Nanobody substitutions against an antibiotic biosynthesis monooxygenase

Target, an antibiotic biosynthesis monooxygenase from Pseudomonadota: MTTMVTLEFPMKDGMQSGFLELLGGALADTRAFDGCIKVETFSETDGSSVLLVEHWKSRKHQEAYFQWRIETGLVALIEPYMAGAPITKYYEIRAE

Starting nanobody binder, numbered sequentially: EVQLVESGGGLVQAGGSLRLSCVASGITEDIDYMAWYRQPPGNERDWVATIYYDALFYADSVKGRFTVSRDNAKNTLYLQMNSLEPEDTATYYCWDEDENIWGQGTLVTVSS

Here is the predicted structure of the unmutated complex.
């Protein structure tokens, strides 16, 4: 049911700070989107990546959100910052 | 079973063009997330270009010269390579994210 999702954004050299600023403008809409429970942002200390850890009511809620981002153009805006495409992984929350 | 087969490599002079193809057999959905990588002789495999839904991503070294595209009717990913330089000499591989599989590669040699 509840799904944890990681998005890792590989950063071009020197681009992490600008990317974090872009995320700061975007994540309010992420947090407001139907099914979003929590979003946390982590920056790798050497500047090489940014990691989002997201909690959603379901995988389908996150997929609907991502479709909306594709349709509204955010994915195209991140390209200048990226050393490669984002890496997405889906995790089940465990009781251990 | 999904298999990836690259083709279109060969010998070309600097300044020339080639188009690589990657046919994804066994795929039942549109190409949403696939990439090209290359391995220069004696070096690590380097990322070249990615198709990611409606977005295209390029390494700085190829931006403006290479174009990635797809034809979903043919289950084929393309890499159009223009203004080729000797530094583009490598074995080119396609990669499918969904299955995390690689093709066997196609060799591109750019002579000066």

All structures and effects on binding described here are computed predictions, not measurements.

Trial 1. Q: What happens when the binder's CDR2 takes T to S at position 50 and Y to Q at position 52? A: The variant outperforms the starting design in silico and becomes the baseline. S50 eases away from target A85. Q52 gives up the ring's contacts with target V75 and A85, keeps F66 and hydrogen-bonds to the P86 backbone, a bond binder Y33 loses. Binder F57 now reaches target V75 and P86, perhaps because the smaller residues leave it room.

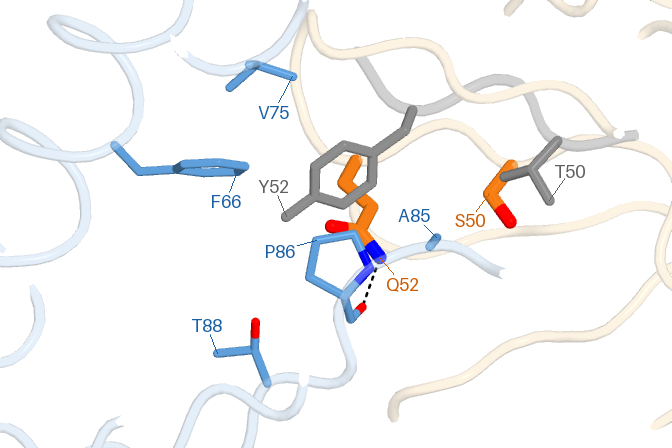
Positions 50 (T to S) and 52 (Y to Q) near target F66, V75, A85 and P86, with old side chains gray, new ones orange and target residues blue. The close-ups each come from a single predicted structure, whose polar contacts are dashed; the description keeps to bonds found in a majority of the models.

Trial 2. Q: What follows from F to W at position 57 in CDR2 and E to Q at position 97 in CDR3? A: The predicted effect is positive, and both substitutions join the baseline. W57 keeps target V75, A85 and P86 and adds I78 and E79, so its larger ring plausibly covers this mostly nonpolar patch better. Q97 retains the hydrogen bond to the target's T88 backbone and also rests against I87.

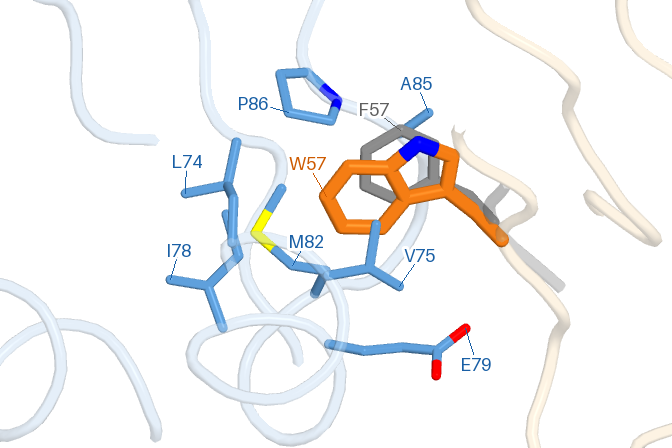
F to W at position 57, with target V75, I78, E79, A85 and P86.

Trial 3. Q: How does the binder fare with W to E at position 57 and Q to G at position 97? A: It is a far poorer predicted binder than the baseline. No reliable binding arrangement emerges, so any explanation is inference. Glutamate would bring negative charge to a nonpolar patch beside target E79, and glycine has no side chain to offer target I87.

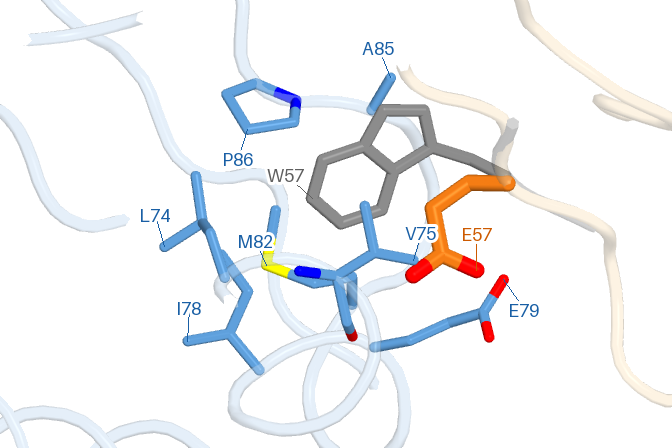
W to E at position 57, laid onto the earlier design's pose, near target V75, I78 and E79.

Trial 4. Q: What about Y to V at position 33 in CDR1, with S to L at position 50? A: This variant underperforms the baseline in silico by a wide margin. V33 loses the tyrosine's contact with target F66. L50 presses against target A85, but binder Q52 loses its backbone hydrogen bond, and binder W47 and W57 lose target A83 and E79, respectively. Leucine may crowd its neighbors.

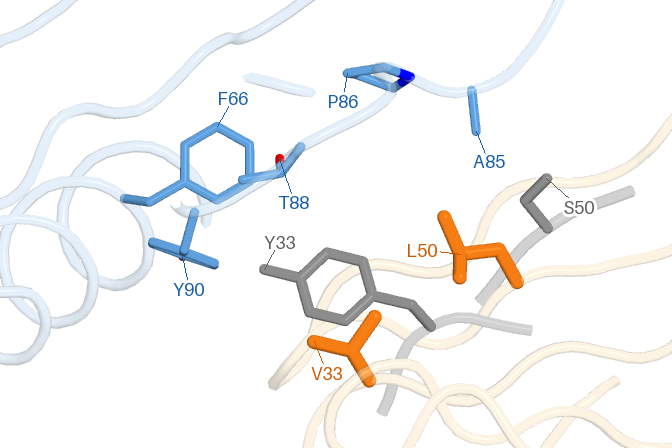
Y to V at position 33 and S to L at position 50, near target F66, A85 and P86.

Trial 5. Q: What comes of Y to D at position 33 and Q to Y at position 52? A: The predicted effect is strongly negative. D33 has no lasting hold on the target. Y52 again lies against target F66, V75, A85 and P86, but cannot reproduce the glutamine's bond to the P86 backbone. Binder K63 also comes near the like-charged target K12. The wider nonpolar contact apparently cannot offset these changes.

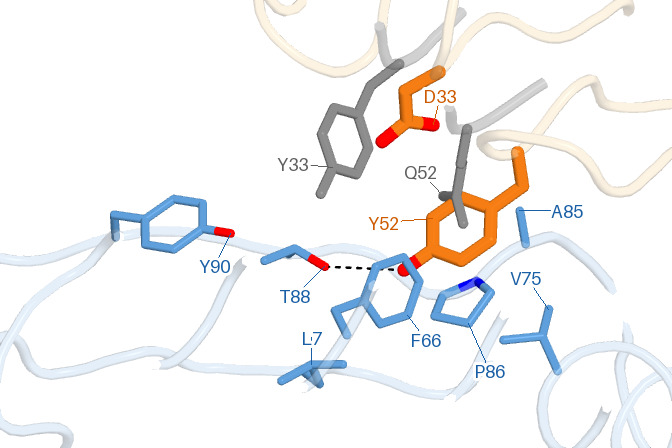
Y to D at position 33 and Q to Y at position 52, near target F66, V75, A85 and P86.

Trial 6. Q: How do S to F at position 50 and L to V at position 56, both in CDR2, affect the design? A: It becomes a much poorer predicted binder. Its placement on the target is uncertain. In the baseline, S50 only grazes target A85, and L56 brushes V75 and E79. A phenyl ring may not fit at position 50, though the valine could also contribute.

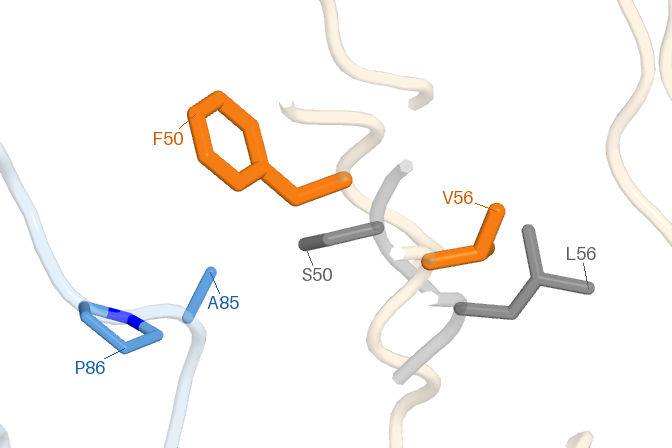
S to F at position 50 and L to V at position 56, with target A85 and P86.

Trial 7. Q: What is the result of D to E at position 32 in CDR1 and D to F at position 98 in CDR3? A: The variant is a better predicted binder and becomes the baseline. Neither aspartate engaged the target consistently, and E32 does not either. F98, however, lies against Y90 on a target strand. This aromatic pairing is the likelier source of the gain, although it is not tested alone.

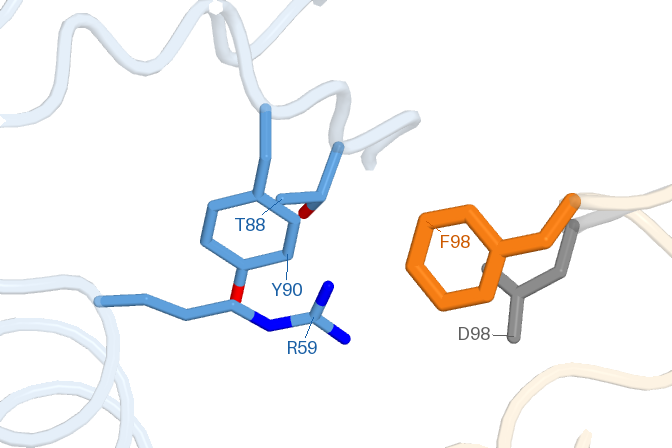
D to F at position 98, with target R59, T88 and Y90.

Trial 8. Q: What happens with Y to W at position 33 and Y to K at position 53 in CDR2? A: The design underperforms the baseline in silico. Both new residues keep target F66, while W33 adds T88 and K53 adds E63. Elsewhere, binder W57 loses target L74, which it reaches in the baseline, and binder Q97 loses target I87. Those nonpolar losses may outweigh the additions.

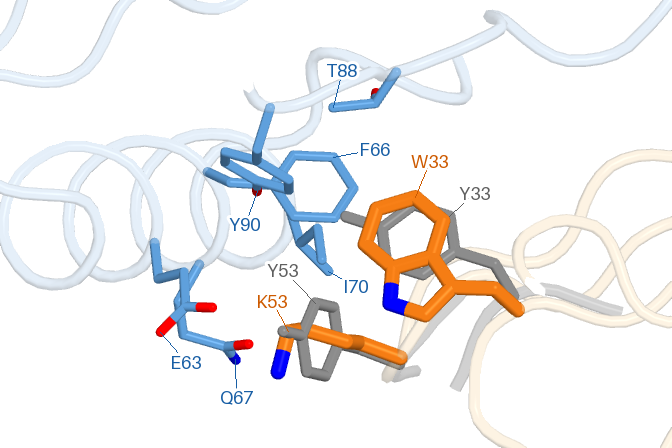
Y to W at position 33 and Y to K at position 53, near target E63, F66 and T88.

Trial 9. Q: How does Q to E at position 52 work alongside Y to W at position 53? A: Predicted binding is far poorer. E52 still touches target P86 but loses the backbone hydrogen bond, probably because a charged carboxylate cannot donate one as an amide can. W53 meets target E63, and neither position retains F66.

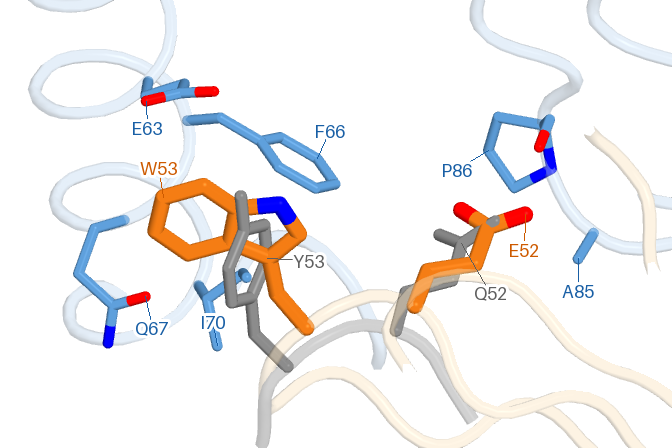
Q to E at position 52 and Y to W at position 53, near target E63, F66 and P86.

Trial 10. Q: What do Y to R at position 53 and L to G at position 56 do? A: Their predicted effect is large and negative. R53 keeps target F66, G56 only skims V75, and binder D54 gains a hydrogen bond to target Q67. As in trial 8, the contacts with target L74 and I87 disappear. Glycine may also loosen CDR2, which could help explain the steeper drop.

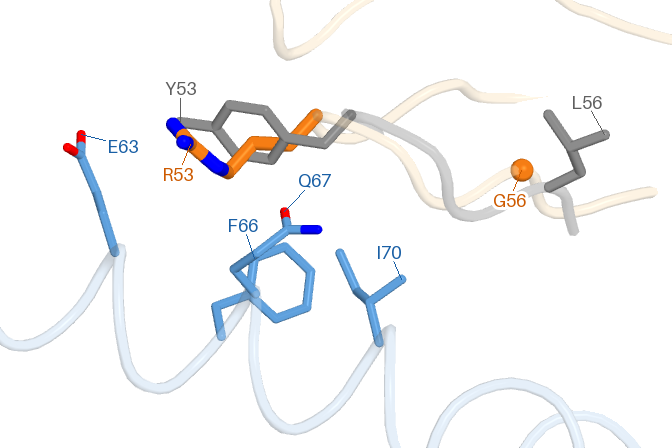
Y to R at position 53 and L to G at position 56, with target E63, F66, Q67 and I70.

Trial 11. Q: What follows from S to K at position 50 and L to T at position 56? A: The variant severely underperforms the baseline in silico. The model cannot place it with confidence. Lysine would put a long, charged side chain beside target A85. Together with the leucine and phenylalanine variants, this suggests that position 50 has little room, although each carries a second substitution.

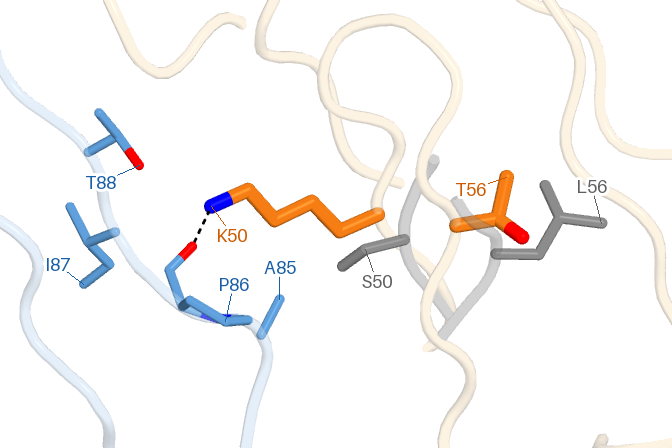
S to K at position 50 and L to T at position 56, near target A85, P86, I87 and T88.

Trial 12. Q: How does the binder respond to Q to A at position 52 and Y to E at position 53? A: The predicted effect is sharply negative. No dependable complex is modelled. Alanine cannot make the side-chain hydrogen bond to target P86, and glutamate would replace a ring beside target F66 with a charge that nearby E63 might repel.

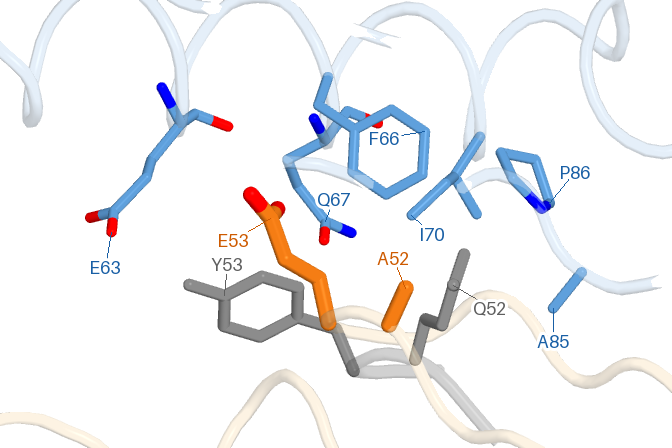
Q to A at position 52 and Y to E at position 53, near target E63, F66 and P86.

Trial 13. Q: What about W to F at position 57 and Q to R at position 97? A: This is a far poorer predicted binder. F57 keeps target V75, A85 and P86 but leaves L74, I78 and E79 uncovered. R97 gives up target I87 and the T88 backbone bond, and sits against the positively charged K89. Lost coverage and charge repulsion probably both count.

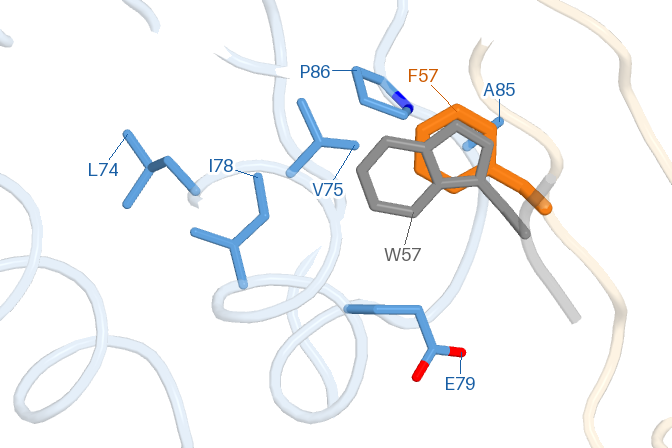
W to F at position 57, with target L74, V75, I78, E79, A85 and P86.

Trial 14. Q: What comes of Y to M at position 53 and D to E at position 54 in CDR2? A: Predicted binding is essentially unchanged, and the baseline stays. M53 keeps target F66 and adds Q67. Where D54 only grazed target I70, the longer E54 hydrogen-bonds to Q67. Binder W57 loses target L74, so gains and losses may cancel.

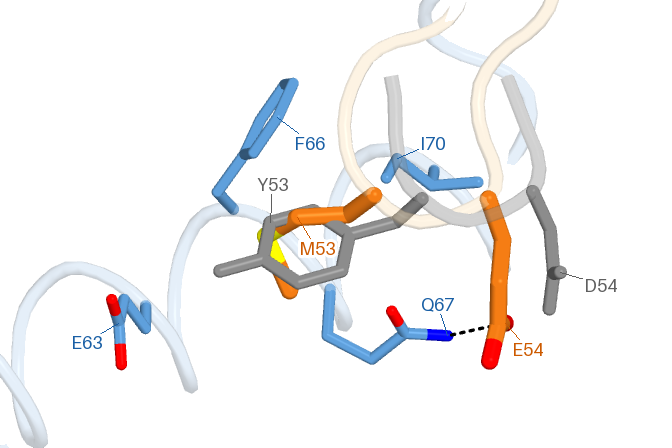
Y to M at position 53 and D to E at position 54, near target F66, Q67 and I70.

Trial 15. Q: How do Y to F at position 53 and Q to W at position 97 fare? A: In silico, the pair underperforms the baseline badly. The binder's position is unresolved, leaving no contacts to compare. Phenylalanine lacks only the tyrosine's hydroxyl, so the likelier cause is a bulky tryptophan replacing the amide that bonds to the target's T88 backbone.

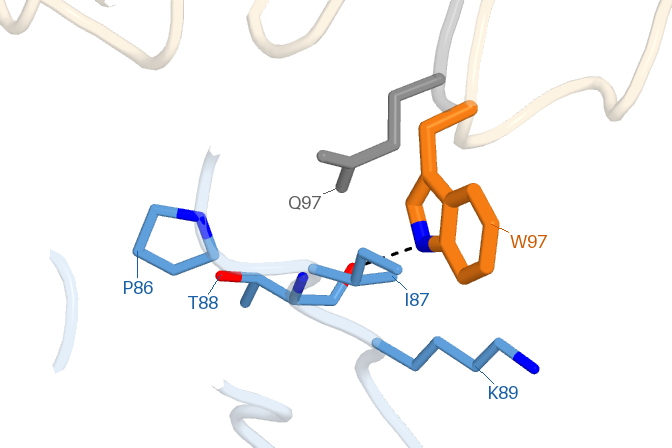
Q to W at position 97, with target P86, I87, T88 and K89.

Trial 16. Q: What is the effect of D to H at position 54 and L to Q at position 56? A: The predicted effect is negative. Like the residues they replace, H54 only brushes target I70, and Q56 only brushes V75 and E79. These nearly identical contacts do not explain the decline.

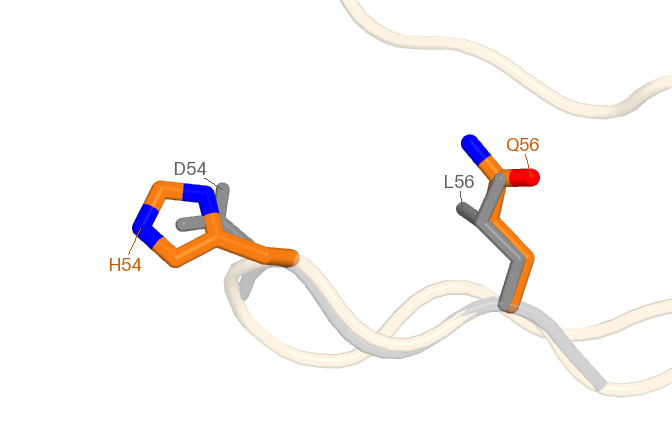
Close-up of D to H at position 54 and L to Q at position 56, with no target residue near enough to be drawn.

The best design overall comes from trial 7 and carries the substitutions of trials 1, 2 and 7. It is a far better predicted binder than the starting design, with a confidently modelled interface.

Final sequence: EVQLVESGGGLVQAGGSLRLSCVASGITEDIEYMAWYRQPPGNERDWVASIQYDALWYADSVKGRFTVSRDNAKNTLYLQMNSLEPEDTATYYCWDQFENIWGQGTLVTVSS

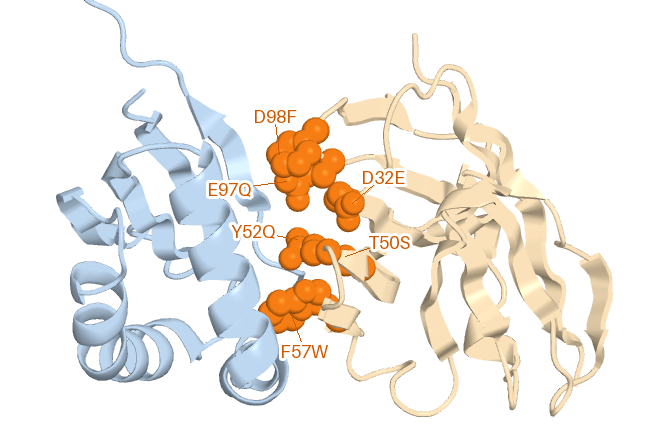
The whole final complex, with the target pale blue, the binder pale orange and side chains that differ from the start as orange spheres.

What does this target want from a binder? The predictions favor a large aromatic at binder position 57, where tryptophan spans target L74, V75, I78, E79, A85 and P86. They favor glutamine at positions 52 and 97, hydrogen-bonding to the backbone of target P86 and T88, and a small residue at position 50. Binder F98 supplies a ring for target Y90, and binder Y33 and Y53 meet target F66, although methionine at 53 is tolerated alongside E54.

Other binder residues, never varied, complete the modelled interface. W47 lies against target A83 and G84, A55 meets target I70, and the Y58 backbone bonds to target E79. Framework D60 and K63 form salt bridges with target K12 and E79, respectively.

The predictions disfavor bulk at binder position 50, smaller residues at 57, charge at 53, positive charge at 97 near target K89, and replacing Y33, Q52, L56 or Q97. Because every trial pairs two substitutions, these preferences for individual positions remain inferences.